Biochemist: The target is a PqqD family protein from Blautia, with this sequence: MKIREGFVIREIGGEILGVATGGAAEDFHGMLVLNETAREIWNGLEAGKSEADILELIVERYDVEEETARKDMKHMIEKMKEAGILIP

The starting antibody Fv, numbered sequentially along each chain, is: VH: EVHLLESGGNLVQPGGSLRLSCAASGFTSSILGMSWVRQAPGKGLEWVSGVIIVDDRTDYADAVKGRFTITRDNSKNTLYLQMNSLRAEDTAIYYCAKRSYYLLSPKLDSWGQGTLVTVSS VL: DIQMTQSPSSLSASVGDRVTITCQASQDIISDLAWYQQKPGKAPELRIYDATRLQTGVPSRFSGSGSGTDFTFTISSLQPEDIATYYCQQNHRGTVTFGPGTKVDIK

Structure prediction before any mutation:
């Protein structure tokens, strides 16, 4: 699975946003707001890292329990797939 | 802490116009979106209009399309709702609310106290 | 458009009772649902977002559950200050609809 072409991260006014550009902007009407750990997940997915590798990075770098991070990552991936941001 | 203050509610005749204001203050990051939500006397909540401030996307409930216009003054951190061709069914308390997000899931996490609009002969 | 229904329209319960309110969407909204509490004469206040997440500062007796089309809001032990009308709200793909509300009173 990979992030659909035309989606990029912008940092605007202290907020981290996943935004649609080009052709993606014509059929995406939502807004993806990321916290710091969600940005790490985005970056890992964009780089082709496994979910296990991303989870390890999150737990190492942030003060979060592994099971909480795993649930949050799974939830984020599910929402991105449903929104058409993340494709097979 | 975010503070929202609505103003401009008044008594107006059918076919008339009003402009509502929502002044925003006390925030530590950019406000990503704002909405107007109304509540007719003794009735439930009804979303009216919203703006995504980052890219100035606006949206309107079908009941108000073509009659209401949402605008902003960035220099004053103020949101406006221009209401034209008012009807009796537009009688309501109008709230402004801050739109924020958890991932893709929007939420209205700060609300003003509301301003009353009465449309009556 | 996505229509929202709520059940019941009103209820009365005793202090300490478990109160359950349901909300149904006309189509799959995943978890794009929030719950608001509106006390008499006051503005609404956010209680639950993303179907199950508690807003900061909200007492732990409040909870949300469900996904897809069927959602539940629960007060585990009703308190006098919980007298209010409760609204669900969907915000799936940029559309916004409130449920009709559930009025909660104390017996």
């Amino acid at each position: 699975m990979k992030i659909r072409e035309g989606f990029v991260i912008r940092e605007i006014g202290g907020e981290i946003l996943g935004v649609a550009t080009g052709g993606a902007a014509e059929d995406f009407h939502g807004m993806l707001v990321l916290n710091e750990t969600a940005r790490e997940i985005w970056n890992g997915l964009e780089a082709g890292k496994s979910e296990a590798d991303i989870l390890e990075l999150i737990v190492e770098r942030y003060d979060v329990e592994e099971e909480t991070a795993r649930k949050d990552m799974k939830h984020m991936i599910e929402k991105m797939k449903e929104a058409g941001i993340l494709i097979p | 802490e975010v503070h929202l203050l609505e103003s401009g509610g008044n008594l107006v005749q059918p076919g008339g116009s009003l402009r509502l204001s929502c002044a925003a203050s006390g925030f530590t990051s950019s406000i990503l979106g704002m909405s107007w939500v109304r509540q007719a006397p003794g009735k439930g909540l009804e979303w009216v209009s919203g703006v995504i401030i980052v890219d100035d996307r606006t949206d309107y409930a079908d009941a108000v399309k073509g009659r209401f216009t949402i605008t902003r003054d960035n220099s004053k951190n103020t949101l406006y709702l221009q209401m034209n061709s008012l009807r009796a069914e537009d009688t309501a308390i109008y709230y402004c609310a801050k739109r924020s997000y958890y991932l893709l899931s929007p939420k209205l996490d700060s609300w003003g106290q509301g301003t009353l609009v009465t449309v009556s002969s | 458009d996505i229509q929202m229904t709520q059940s019941p329209s009103s209820l009365s319960a005793s202090v300490g009772d478990r109160v359950t309110i349901t909300c149904q969407a006309s189509q799959d909204i995943i978890s794009d649902l929030a719950w608001y509490q509106q006390k008499p004469g006051k503005a609404p206040e956010l209680r639950i977002y993303d179907a199950t997440r508690l807003q900061t500062g909200v007492p732990s007796r409040f909870s949300g559950s469900g996904s897809g089309t069927d959602f539940t809001f629960t007060i585990s032990s009703l308190q006098p200050e919980d007298i209010a009308t409760y609204y669900c709200q969907q915000n799936h793909r940029g559309t916004v609809t409130f449920g009709p509300g559930t009025k909660v009173d104390i017996k």

Structural biologist: All structures and effects on binding here are predicted, not measured.

Biochemist: What happens with D32R, D50E and R93H across the light chain's CDRs?

Structural biologist: The calculation strongly disfavors them. In the starting design, light D32 and D50 form salt bridges with target K79, and light R93 pairs with target E82. The candidate has no reliable pose. Arginine beside K79 plausibly brings repulsion, but the three changes cannot be separated.

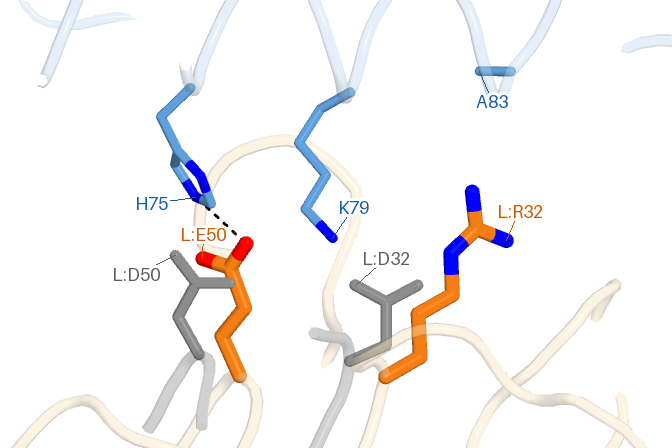
Light D50E and D32R near target H75, K79 and A83, with old side chains gray, new ones orange and target residues blue. Only one of the repeated predictions is pictured each time, with dashes for its possible hydrogen bonds; the text follows the consensus of the predictions, so the two can differ.

Biochemist: And heavy R57Q in CDR-H2, with L103R and L104F in CDR-H3?

Structural biologist: These are predicted to diminish binding sharply. Heavy R57 hydrogen-bonds to the target backbone at H29 and G30. Heavy L103 rests against target L32 and M76, and heavy L104 against target F28, L32, K79 and I85. No convincing complex emerges, perhaps because charge and extra bulk suit this largely hydrophobic patch poorly.

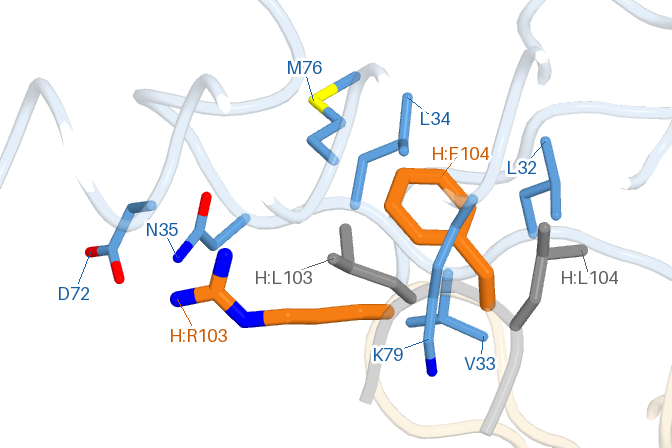
Heavy L104F and L103R near target L32, V33, M76 and K79.

Biochemist: How about heavy S29G in CDR-H1, plus R57A?

Structural biologist: That pair is heavily disfavored by the calculation. Heavy S29 gives up its hydrogen bond to target E15, and R57 its bonds to the target loop. Neither small replacement holds a contact. Farther away, heavy L104 loses target I85 and light R93 loses the backbone of target E82.

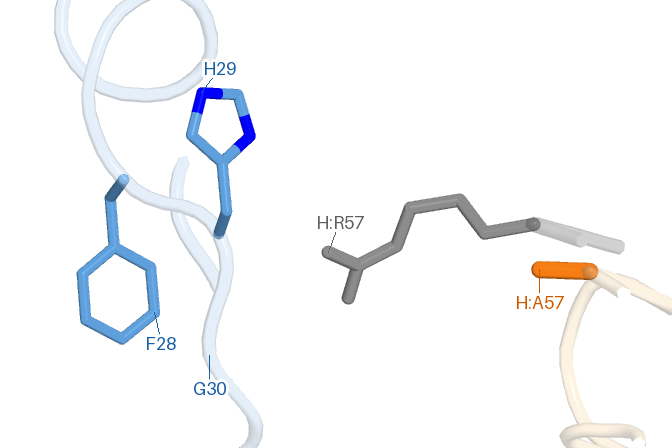
Heavy R57A beside target F28, H29 and G30.

Biochemist: What of heavy L32N and light S31L, both in CDR1 loops?

Structural biologist: Predicted binding is greatly diminished. Heavy L32 lies against target E15 and M31, while light S31 only grazes target H75 and K79. The candidate's placement is uncertain. Polar asparagine may be a poor partner for methionine, though the light change could also contribute.

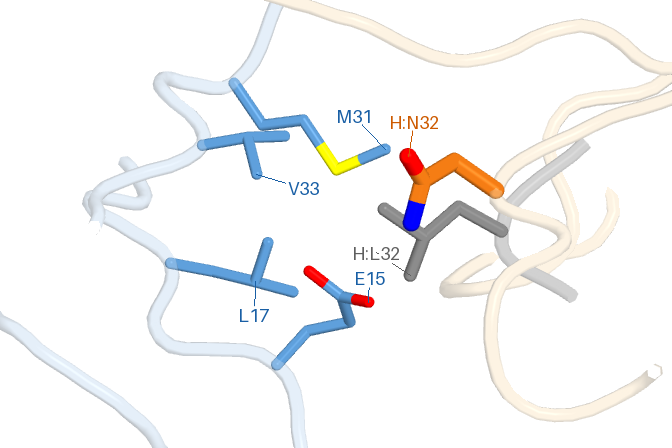
Heavy L32N near target E15, L17, M31 and V33.

Biochemist: Take light R53K alone, in CDR-L2.

Structural biologist: It is disfavored by the calculation. Both residues form a salt bridge with target D72, so the contacts do not explain the difference. Arginine's broader charged group may offer better geometry.

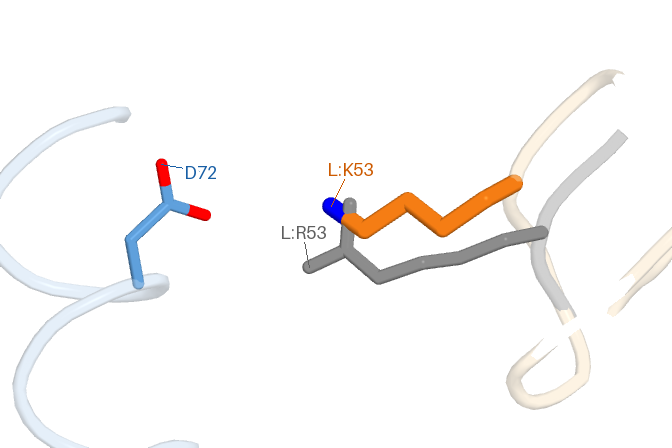
Light R53K beside target D72.

Biochemist: What about light I30F in CDR-L1 with D50S in CDR-L2?

Structural biologist: Together they are predicted to diminish binding severely. Light I30 touches target E82, and light D50 bonds to target H75 as well as K79. Serine removes that negative charge and phenylalanine adds bulk, but without a trustworthy pose I cannot tell which matters.

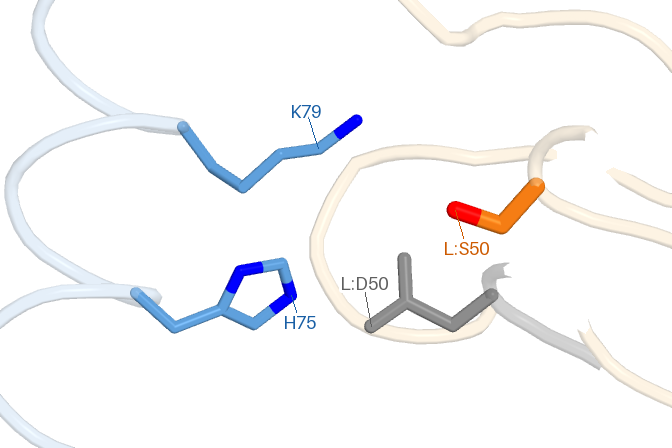
Light D50S near target H75 and K79.

Biochemist: Suppose the heavy chain takes S30Y in CDR-H1 and L103S.

Structural biologist: The calculation strongly disfavors that, and settles on no clear pose. Heavy S30 sits against target G13 with a hydrogen bond between their backbones, which may leave little room for tyrosine. Serine at heavy 103 also lacks the hydrophobic surface that leucine offers target L32 and M76.

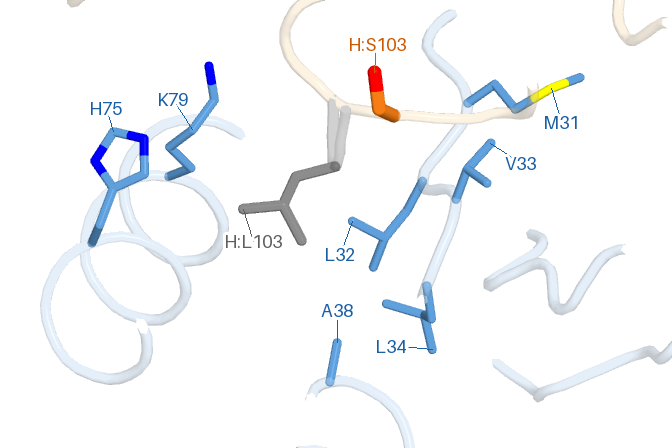
Heavy L103S, laid onto the earlier design's pose, near target L32, V33, L34 and K79.

Biochemist: And heavy V54P in CDR-H2, heavy Y102N in CDR-H3 and light D50E?

Structural biologist: They are predicted to diminish binding greatly, so the starting design remains the incumbent. Heavy V54 contacts target M31, and heavy Y102 just brushes target H75. The new arrangement is unresolved. Proline could distort its loop, and glutamate could overreach light D50's partners.

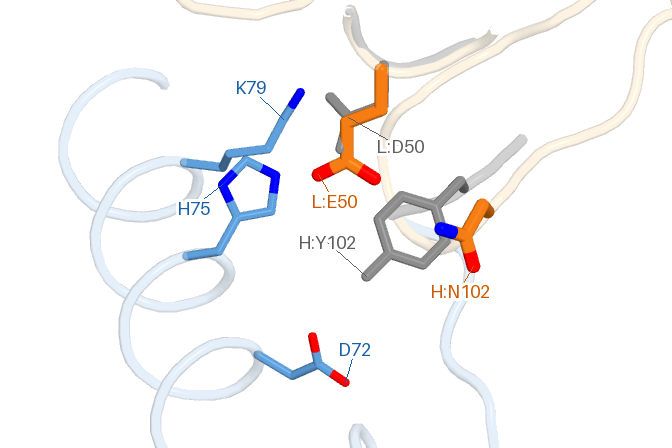
Light D50E and heavy Y102N, laid onto the earlier design's pose, near target D72, H75 and K79.

Biochemist: How do light I30L and S31W in CDR-L1 fare with N91S in CDR-L3?

Structural biologist: This candidate is favored by the calculation and becomes the incumbent. Where serine hardly reached, light W31 lies along target helix residues H75, E78 and K79. Light L30 keeps the contact with target E82, and light 91 has no persistent contact either way. Heavy S29 gains target G14, and the heavy Y102 backbone bonds to target K79, although light D32 and R93 lose their salt bridges. The broad tryptophan ring is a plausible contributor, but no change is isolated.

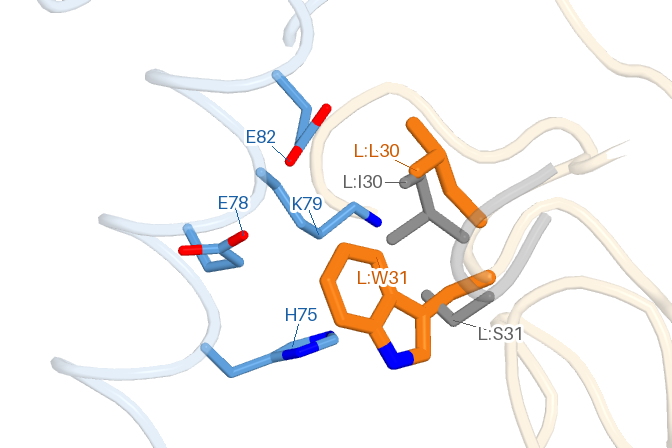
Light S31W and I30L against target H75, E78, K79 and E82.

Biochemist: On that incumbent, what does heavy S30A do?

Structural biologist: It is predicted to boost binding and is carried forward. Alanine retains the close fit and backbone hydrogen bond with target G13, while neighboring heavy S29 adds packing against target E15. The serine hydroxyl appears dispensable.

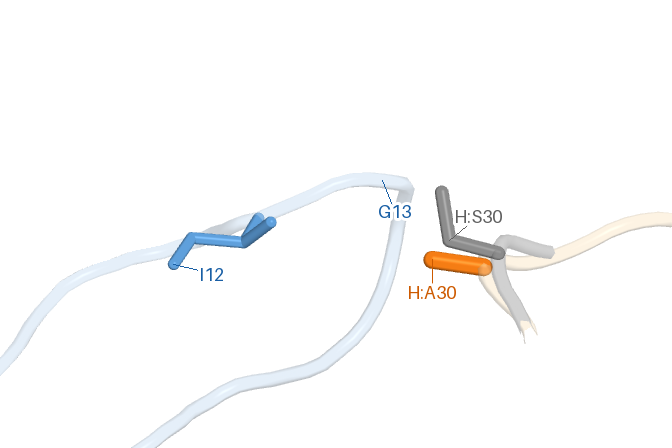
Heavy S30A beside target I12 and G13.

Biochemist: And heavy Y101L, in CDR-H3?

Structural biologist: That change alone is strongly disfavored by the calculation. Tyrosine covers M31 and V33 on a target strand, whereas leucine yields no dependable pose. Hydrophobicity by itself seems insufficient, so the ring's shape or reach probably matters.

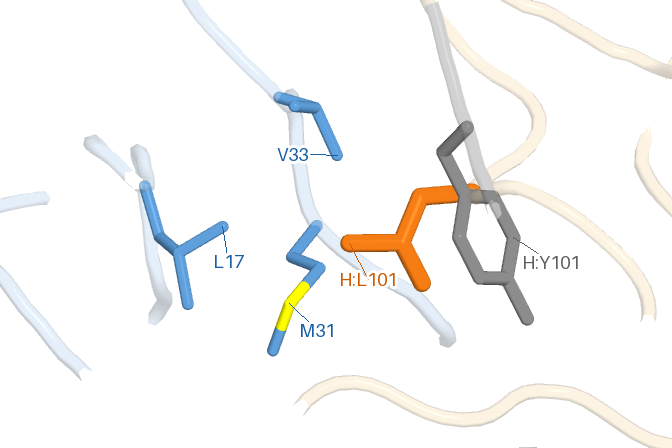
Heavy Y101L near target L17, M31 and V33.

Biochemist: What about heavy S29R, A30Y and L103A together?

Structural biologist: Predicted binding is sharply diminished, with no credible placement. Heavy S29 and A30 nestle against the target from G13 to E15, where larger residues may not fit. Heavy L103 contacts target L32, M76 and K79, and alanine would probably leave a gap.

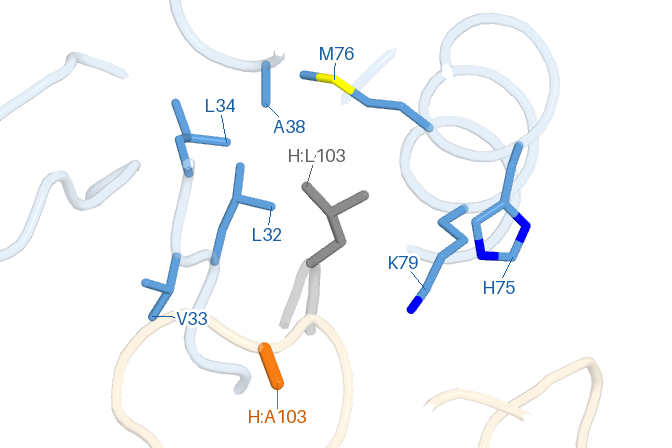
Heavy L103A, laid onto the earlier design's pose, near target L32, V33, M76 and K79.

Biochemist: And heavy L103H by itself?

Structural biologist: The calculation disfavors it heavily and finds no secure pose. Besides its side-chain contacts, heavy L103 bonds through its backbone to target V33 and K79. Histidine is flat and more polar, and may not seat that backbone properly. A need for leucine's size and hydrophobicity would also fit the arginine, serine and alanine candidates, though those carry other changes.

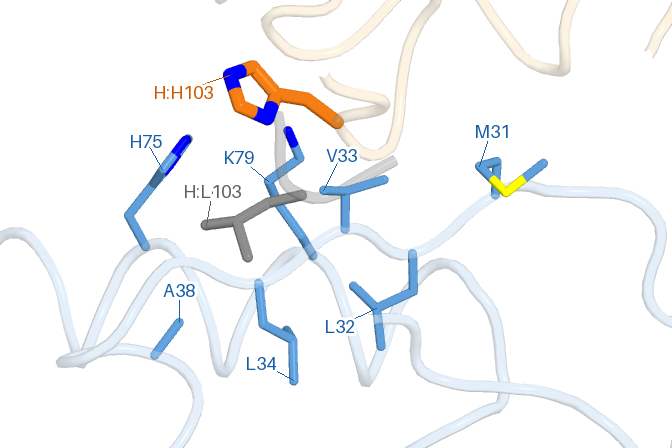
Heavy L103H, laid onto the earlier design's pose, near target L32, V33, L34 and K79.

Biochemist: How about heavy S29P with light L30W and R53I?

Structural biologist: They are predicted to diminish binding substantially. Light W30 still touches target E82, but light I53 cannot pair with target D72, and heavy P29 lets go of target G14 and E15. Heavy A30 picks up target I12, yet backbone bonds from heavy A30 to target G13 and heavy L104 to target M31 disappear. The cost may be shared across both chains.

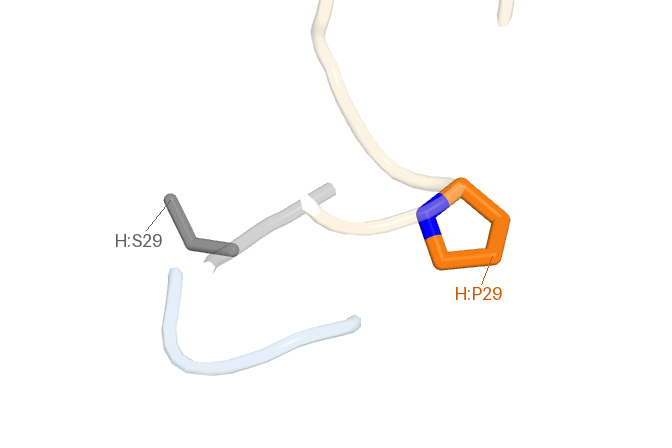
Heavy S29P, with the old binder laid onto the new pose and no target residue close enough to draw.

Biochemist: What of heavy T28I in CDR-H1 and P106L in CDR-H3?

Structural biologist: The pair is favored by the calculation and joins the incumbent. Neither position holds a steady target contact before or after, so the effect is presumably indirect, perhaps through loop shape. Heavy L32 gains target I12 and L17, and heavy I52 gains target G30. Heavy S29 loses target G14 and E15, suggesting those contacts are not essential.

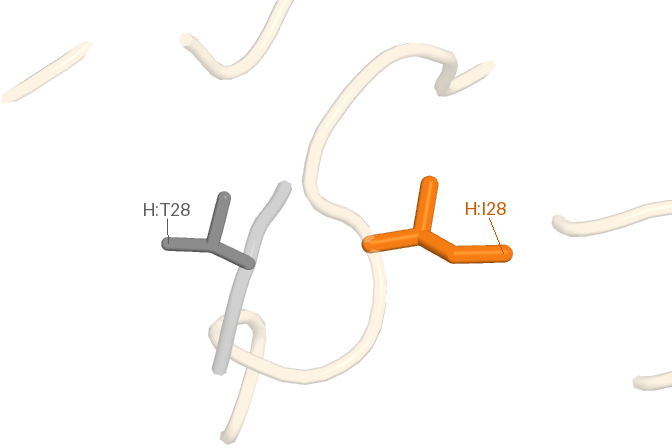
Heavy T28I, with the old binder laid onto the new pose and no target residue close enough to draw.

Biochemist: Which design is best overall?

Structural biologist: That incumbent, carrying heavy T28I, S30A and P106L with light I30L, S31W and N91S. It is predicted to boost binding greatly over the start, and its modelled interface is confident. Its sequence is: VH: EVHLLESGGNLVQPGGSLRLSCAASGFISAILGMSWVRQAPGKGLEWVSGVIIVDDRTDYADAVKGRFTITRDNSKNTLYLQMNSLRAEDTAIYYCAKRSYYLLSLKLDSWGQGTLVTVSS VL: DIQMTQSPSSLSASVGDRVTITCQASQDILWDLAWYQQKPGKAPELRIYDATRLQTGVPSRFSGSGSGTDFTFTISSLQPEDIATYYCQQSHRGTVTFGPGTKVDIK

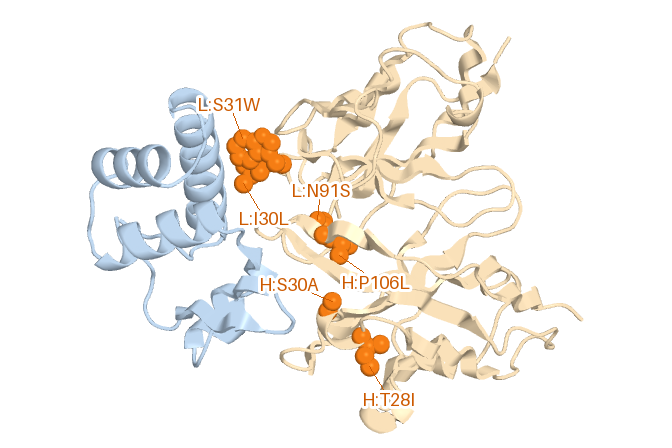
The whole final complex, with the target pale blue, the binder pale orange and side chains that differ from the start as orange spheres.

Biochemist: So what does this target want from a binder?

Structural biologist: The predictions favor hydrophobic cover for its strands and matched charges along its helix. Heavy L32, I52 and Y101 gather around target M31. Heavy L103 and L104 meet target F28, L32, M76 and K79 while making backbone bonds to target V33 and M31. Heavy R57 holds the adjoining loop. The best design lays light W31 along the helix and pairs light D32 and D50 with target K79, light R53 with target D72, and light R93 with target E82.

Single changes most clearly support tyrosine at heavy 101, leucine at heavy 103, alanine at heavy 30 and arginine at light 53. From combined changes, the predictions more tentatively argue against bulk at heavy 30, a polar residue at heavy 32, and removing or reversing the charges facing the helix.